The target is 5-methylcytosine-specific restriction enzyme A from Burkholderiaceae.

Target sequence: MDKANDDRFTAFLREKAAEAKRDLGYDPRQFIAMLGVDGGFTAVSKLVGGRNPSDGFTKLWEKGRLDLSVEALVLETEWNRFFDEQLLQQAERKLKDAGYRYIRYQSLGNGERLPAETLNRATPEFIWKAVQQFQSGNVHHPFSPSTDYDLILDDGLRLPPKAVFGVALSMALDGEAIEPKHFSGGESFDGIRVPVHQGPTH

Starting nanobody, numbered sequentially along the chain: QVQLQESGGGLVQAGGSLRLSCAASAALSRFSTVGWYRQAPGKERAAAAAALPGGYTLAADSVKGRFTISRDNAKNTVYLQMNSLKPEDTAVYYCAAYDWDRNPTWYWGQGTQVTVSS

In silico complex, binder last:
Amino acid sequence: MDKANDDRFTAFLREKAAEAKRDLGYDPRQFIAMLGVDGGFTAVSKLVGGRNPSDGFTKLWEKGRLDLSVEALVLETEWNRFFDEQLLQQAERKLKDAGYRYIRYQSLGNGERLPAETLNRATPEFIWKAVQQFQSGNVHHPFSPSTDYDLILDDGLRLPPKAVFGVALSMALDGEAIEPKHFSGGESFDGIRVPVHQGPTH
Amino acid sequence: QVQLQESGGGLVQAGGSLRLSCAASAALSRFSTVGWYRQAPGKERAAAAAALPGGYTLAADSVKGRFTISRDNAKNTVYLQMNSLKPEDTAVYYCAAYDWDRNPTWYWGQGTQVTVSS
């Protein structure tokens, strides 16, 4: 990581440490000291690279805020592009073991469509799980309403096919962020293989 | 559907001990973590102790050295040994288990009351 990016990453980490102090009353003094001496990249590489959860990780786990852990911050943001895969897998293991549902940030390039073999990982099982999440009414996604047709569930609920497919693909890729530009409407239609009905939009 | 059933709560004097049990209707190896959470009156539910894969455990600062979590995989049961109990340990204690692979979600027990008198 070059100096300019390390300075920006360090500032980002200091902001998150301030959030932990403000929200939880937890002042991570040793972490702040590491940032001052080593910089953000080196400090995080040391902490995430450790086999066992740190005291800071454990404190955030206790408070239900593992989203503020360095493991989650690296894994779930654009900053993951600076860390090798082995370190990212270590972060994933620690978060999974502690019961934290992570969503690895995925930078797929501006406008780059995913290859078909990646799209095929949205199996019917994942499509069905995505439909169930929409039925619960608590789904956050970046997809617009359909222009041509909807998926129509047995209870009459109408869902955008792109949103259903995008959520399902994200699940299949261990929570990676999926955006509308990563696939087409035709690919989402072809990829949906569960017993749902599709009909014109209203 | 996983069911978790807590037992072993009750009234105890400060300095005393209790052992909580959590019987699971599925094999404990199914879960990436199993643990104990507690909710005191008027407070948010907070983590107390968890058993992670590989025999590793986590404990809240307020219970370190006093509470020990363990598993018995043959009985599908998780235990919380609580020693040197304090009045601030008074809470409803919930068993919880996280199933990453099948449906990333938490399963929760009904809770057991622990009351520590001064």

Every structure and binding effect described here is a computational prediction, not a measurement.

Where does p.Pro53Val + p.Tyr98Phe land relative to its parent, the starting nanobody? Binder Pro53 rests on target Asp97, and binder Tyr98 on target Gly99. The mutant is predicted to land far below, so the parent stays. No reliable pose emerges. Proline's rigidity or tyrosine's hydroxyl may matter, but the paired substitutions leave this open.

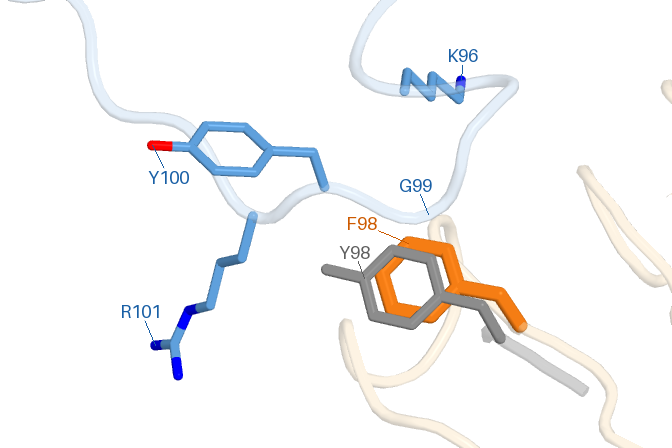
The p.Tyr98Phe substitution near target Gly99 and Arg101, with the old side chain gray, the new one orange and target residues blue. Throughout, dashed lines are the polar contacts of just the one model drawn; some don't hold up in repeat predictions, and the text doesn't count them.

Does p.Pro104Trp + p.Trp106Leu damage the interface? Binder Pro104 touches target Arg101, while Trp106 lies against target Gly99 and hydrogen-bonds to its backbone. Yes, predicted binding suffers. The new Trp104 still reaches Arg101, but Leu106 makes no lasting contact, and binder Ser32 lets go of target Lys96. Leucine lacks tryptophan's broad ring and hydrogen-bond donor, which may explain the decline.

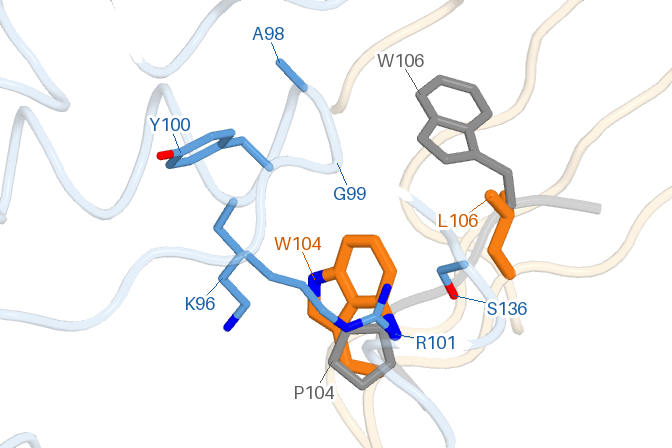
The p.Pro104Trp + p.Trp106Leu substitutions, with target Lys96, Gly99 and Arg101.

How does p.Ser32Val + p.Arg102Asn bind compared with the parent? Binder Ser32 touches target Lys96 and hydrogen-bonds to its backbone, while Arg102 has no stable partner. The mutant is predicted to bind more tightly and becomes the parent. Val32 keeps the packing without the bond, and Asn102 stays free. Valine may suit lysine's hydrocarbon stem, or removing arginine may help near a positively charged target patch.

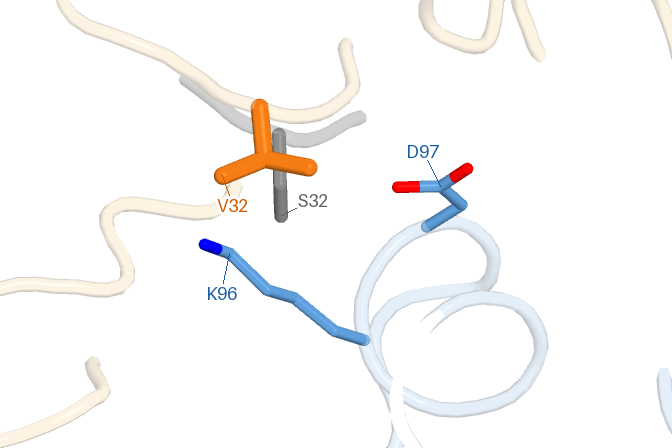
The p.Ser32Val substitution beside target Lys96 and Asp97.

Is p.Ala50Arg + p.Tyr56Gly a gain-of-affinity pair? Binder Ala50 sits against target Trp61, and Tyr56 against target Asn52 and Pro53. No, predicted affinity falls sharply, and the nanobody cannot be placed with confidence. Arginine may crowd Trp61, while glycine removes an aromatic surface and could loosen the loop.

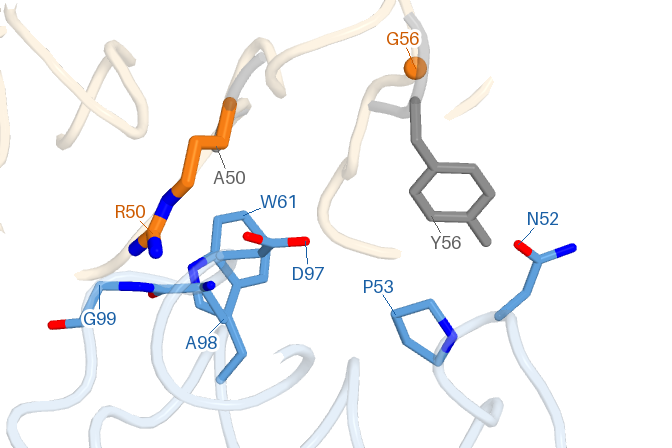
The p.Ala50Arg + p.Tyr56Gly mutant laid onto the parent's pose, with target Asn52, Pro53 and Trp61.

Where does p.Asn103Gly + p.Pro104Gly stand against the parent? In the binder's CDR3 loop, Asn103 grazes target Arg101 and Pro104 packs against it. The prediction puts it above, and both glycines carry forward. Gly103 has no lasting contact and Gly104 only brushes Arg101, but binder Trp100 regains the packing on that arginine seen in the starting design. A more flexible loop may let the tryptophan settle.

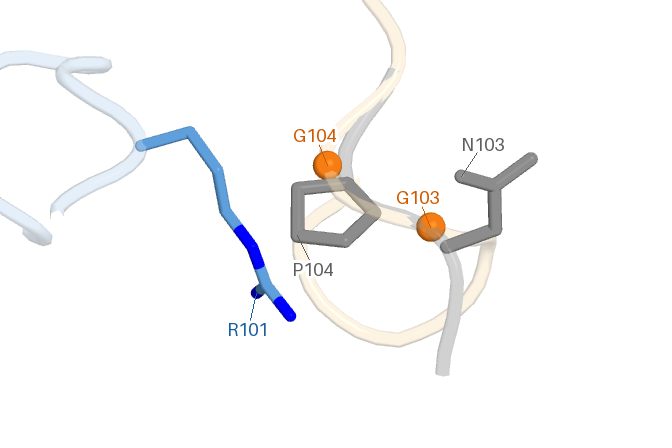
The p.Asn103Gly + p.Pro104Gly substitutions beside target Arg101.

Does p.Ala59Val + p.Trp100Tyr harm the interface? Binder Ala59 skims target Thr58 and Trp61, while Trp100 spans target Lys96, Arg101 and Tyr102. Yes, binding is expected to suffer. Val59 remains peripheral, and binder Tyr100 keeps only Lys96. The smaller ring probably covers too little of this patch, even though binder Asp61 gains a backbone hydrogen bond to target Glu62.

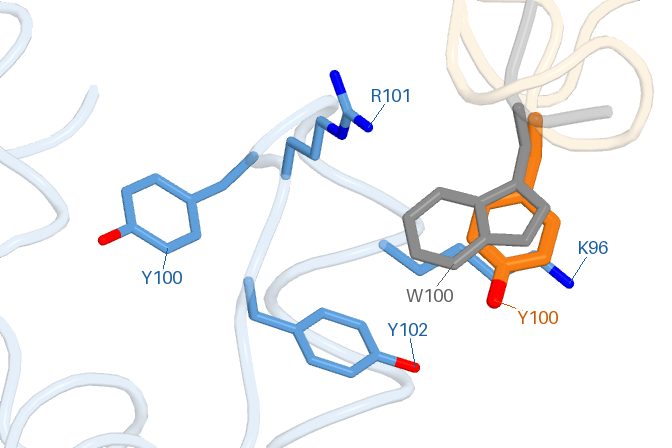
The p.Trp100Tyr substitution among target Lys96, Arg101 and Tyr102.

How well does p.Tyr56Asn + p.Trp100Ile bind next to the parent? Binder Tyr56 meets target Asn52 and Pro53, and Trp100 covers target Lys96, Arg101 and Tyr102. It is predicted to bind far more weakly, with no dependable pose. Losing both aromatic faces probably removes too much packing, though neither substitution can be blamed alone.

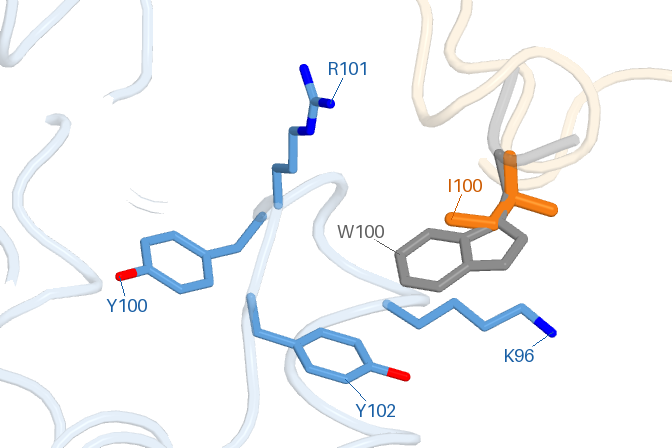
The p.Trp100Ile substitution, with target Lys96, Arg101 and Tyr102.

Does p.Leu52Phe + p.Ala59Lys raise affinity? In CDR2, Leu52 touches target Asp97, and Ala59 lies at the edge of target Thr58 and Trp61. No, computed affinity drops steeply. Phe52 reaches target Ala98 as well as Asp97, and Lys59 stays marginal. However, hydrogen bonds vanish between binder Ala47 and target Glu62, and between binder Trp106 and target Gly99. The added bulk may buy local contact at the expense of the wider fit.

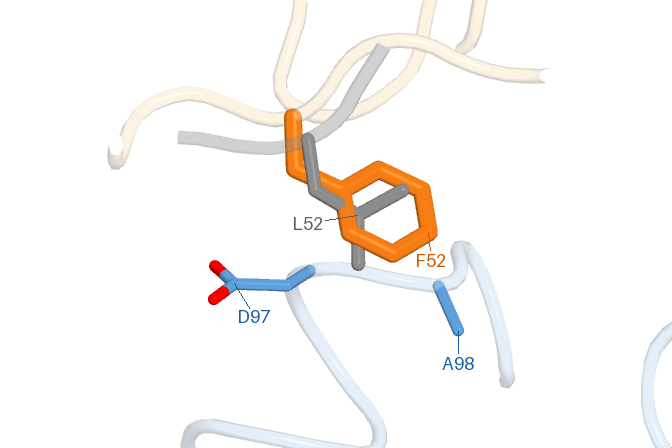
The p.Leu52Phe substitution near target Asp97 and Ala98, with the parent laid onto the new pose.

Where does p.Thr33Lys + p.Leu58Phe land relative to the parent? Binder Thr33 hydrogen-bonds to the backbone of target Asp97, and Leu58 nestles against target Pro53 and Trp61. It is predicted to land far below, and no convincing complex forms. Lysine may be too long to reproduce threonine's bond, or phenylalanine too bulky for leucine's niche.

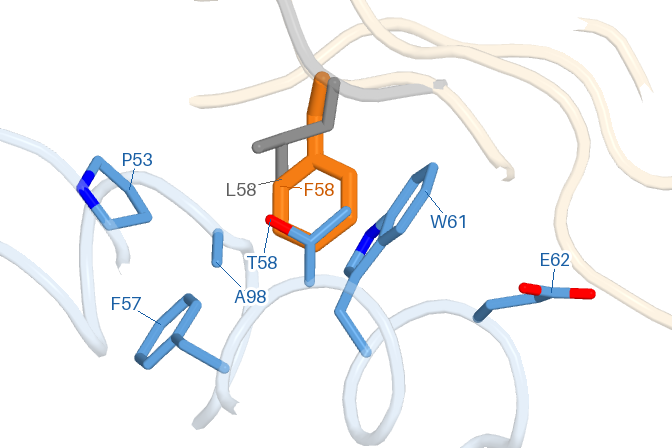
The p.Leu58Phe substitution laid onto the parent's pose, with target Pro53, Phe57 and Trp61.

Does p.Leu52Gln + p.Ala59Val damage the interface? Binder Leu52 leans on target Asp97, while Ala59 only brushes target Thr58 and Trp61. No, predicted binding benefits, and this mutant becomes the parent. Gln52 keeps the packing and adds a hydrogen bond to the Asp97 backbone, while Val59 stays peripheral. Binder Ser62 and Trp100 gain hydrogen bonds to target Glu62 and Arg101 respectively, though binder Tyr56 loses its packing. An amide plausibly suits this polar spot better than leucine, but valine may also contribute.

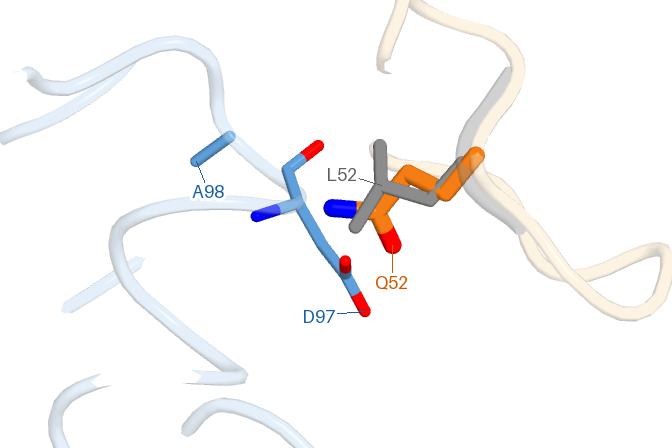
The p.Leu52Gln substitution near target Asp97 and Ala98, with the parent laid onto the new pose.

How does p.Asn102Leu + p.Gly104Thr bind compared with the parent? The backbone of binder Asn102 now hydrogen-bonds to target Lys129, and Gly104 grazes target Arg101, Lys129 and Gln133. Modelled binding is much weaker. The pose shifts, neither new residue holds a contact, and binder Thr105 also loses its bond to Lys129. The loop may depend on backbone shapes that asparagine and glycine adopt more easily.

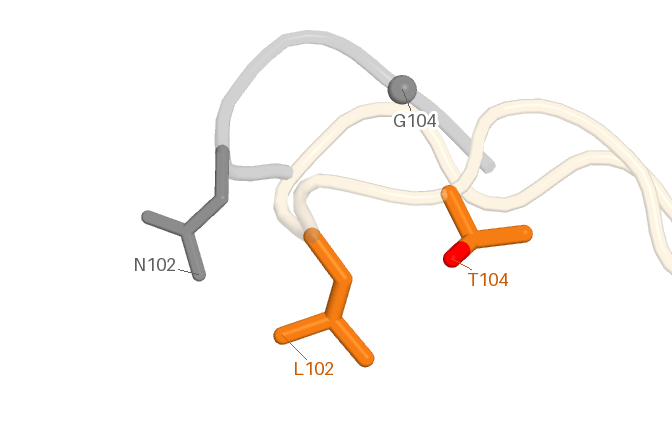
The p.Asn102Leu + p.Gly104Thr substitutions, with the parent laid onto the new pose and no target residue close enough to draw.

Is p.Ala50Thr + p.Tyr98Gly a gain-of-affinity pair? Binder Ala50 touches target Trp61, while Tyr98 lies on target Gly99 and hydrogen-bonds to target Gln133. No, predicted affinity is greatly reduced, and the pose becomes uncertain. Glycine gives up both ring and hydroxyl, and threonine, like arginine earlier, may be too large beside Trp61.

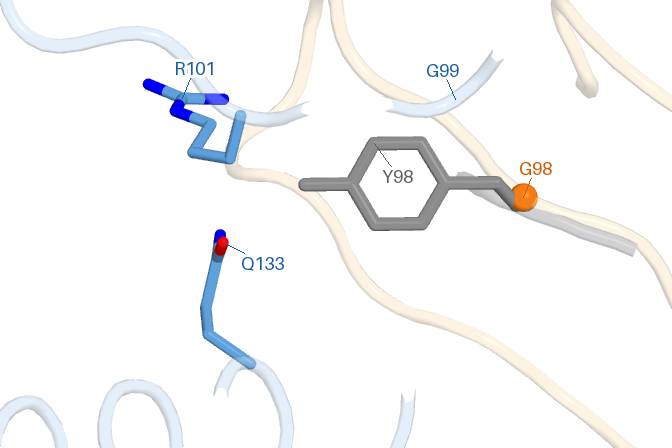
The p.Tyr98Gly substitution laid onto the parent's pose, with target Gly99, Arg101 and Gln133.

Where does p.Asn102Ser + p.Trp106Ser stand against the parent? Binder Asn102 bonds through its backbone to target Lys129, and Trp106 covers target Gly99 and Ser136. The prediction places it below. Neither serine keeps a stable contact, and binder Trp100 and Thr105 lose hydrogen bonds, although Thr33 gains one. As with leucine at 106, the missing indole ring is a plausible cause.

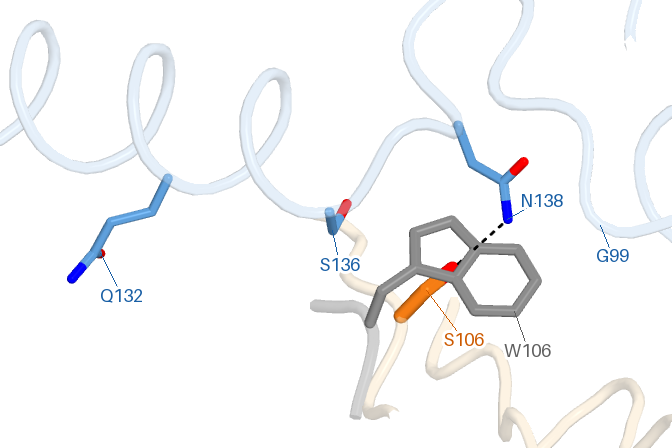
The p.Trp106Ser substitution, with target Gly99, Gln132 and Ser136.

Does p.Val59Leu + p.Tyr107Arg hurt the interface? Binder Val59 skims target Thr58 and Trp61, and Tyr107 has no regular partner. Yes, binding is predicted to suffer. The new residues engage no more than the old, so their own contacts do not explain it. Elsewhere, binder Tyr56 regains its packing while Ser62 and Trp100 lose hydrogen bonds, suggesting an indirect effect.

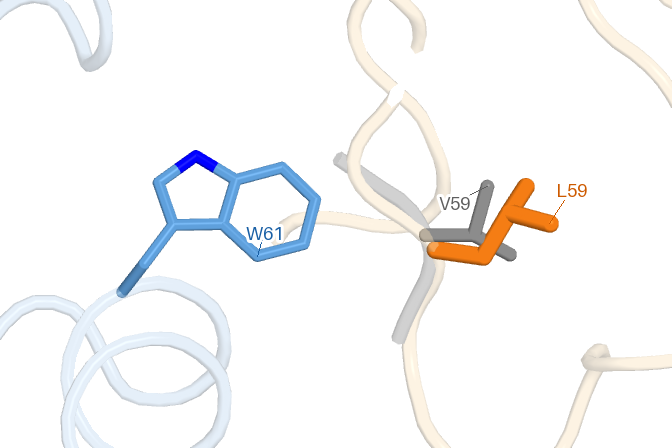
The p.Val59Leu substitution beside target Trp61.

How does p.Pro53Asp + p.Gly104Leu bind relative to the parent? Binder Pro53 rests on target Asp97, and Gly104 lightly touches target Arg101, Lys129 and Gln133. It is predicted to bind far more weakly, without a trustworthy pose. The new aspartate may repel Asp97, and leucine may restrict the CDR3 turn.

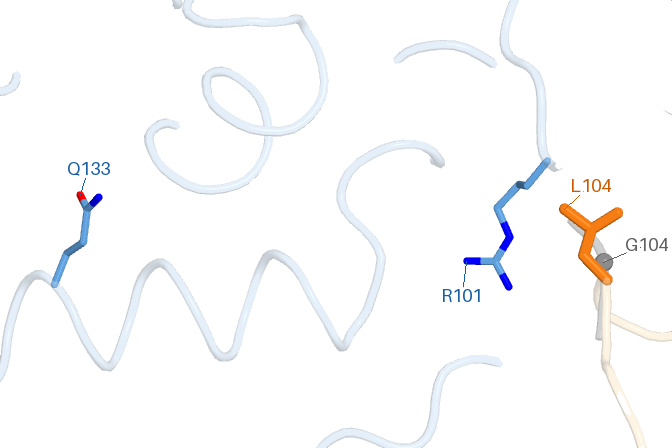
The p.Gly104Leu substitution, with target Arg101 and Gln133.

The best design overall carries p.Ser32Val + p.Leu52Gln + p.Ala59Val + p.Arg102Asn + p.Asn103Gly + p.Pro104Gly. It is predicted to bind far better than the start, with a confidently modelled interface.

Final sequence: QVQLQESGGGLVQAGGSLRLSCAASAALSRFVTVGWYRQAPGKERAAAAAAQPGGYTLVADSVKGRFTISRDNAKNTVYLQMNSLKPEDTAVYYCAAYDWDNGGTWYWGQGTQVTVSS

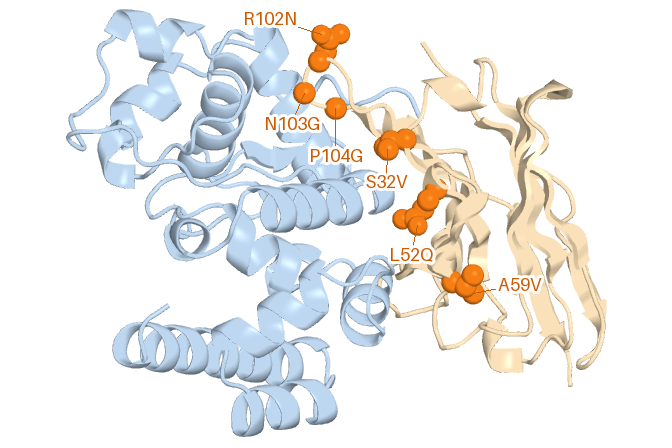
The final complex, with the target pale blue, the binder pale orange and side chains that differ from the start as orange spheres.

For this target, the predictions favor an aromatic CDR3: Trp100 across target Lys96, Arg101 and Tyr102, with binder Tyr98 and Trp106 over target Gly99. They also favor a flexible turn of Asn102, Gly103 and Gly104, which may help the loop hydrogen-bond to target Lys129. Around target Lys96 and Asp97, the preferred binder has a compact Val32, a hydrogen-bonding Gln52 and a rigid Pro53. Against target Trp61, it keeps a small Ala50 and an aliphatic Leu58, while framework residues hold target Glu62.

The predictions discourage shrinking the CDR3 aromatics, adding bulk near target Trp61, placing an acid beside target Asp97 and replacing binder Gly104 with larger residues. Because every mutant pairs two substitutions, each of these single-position preferences remains an inference.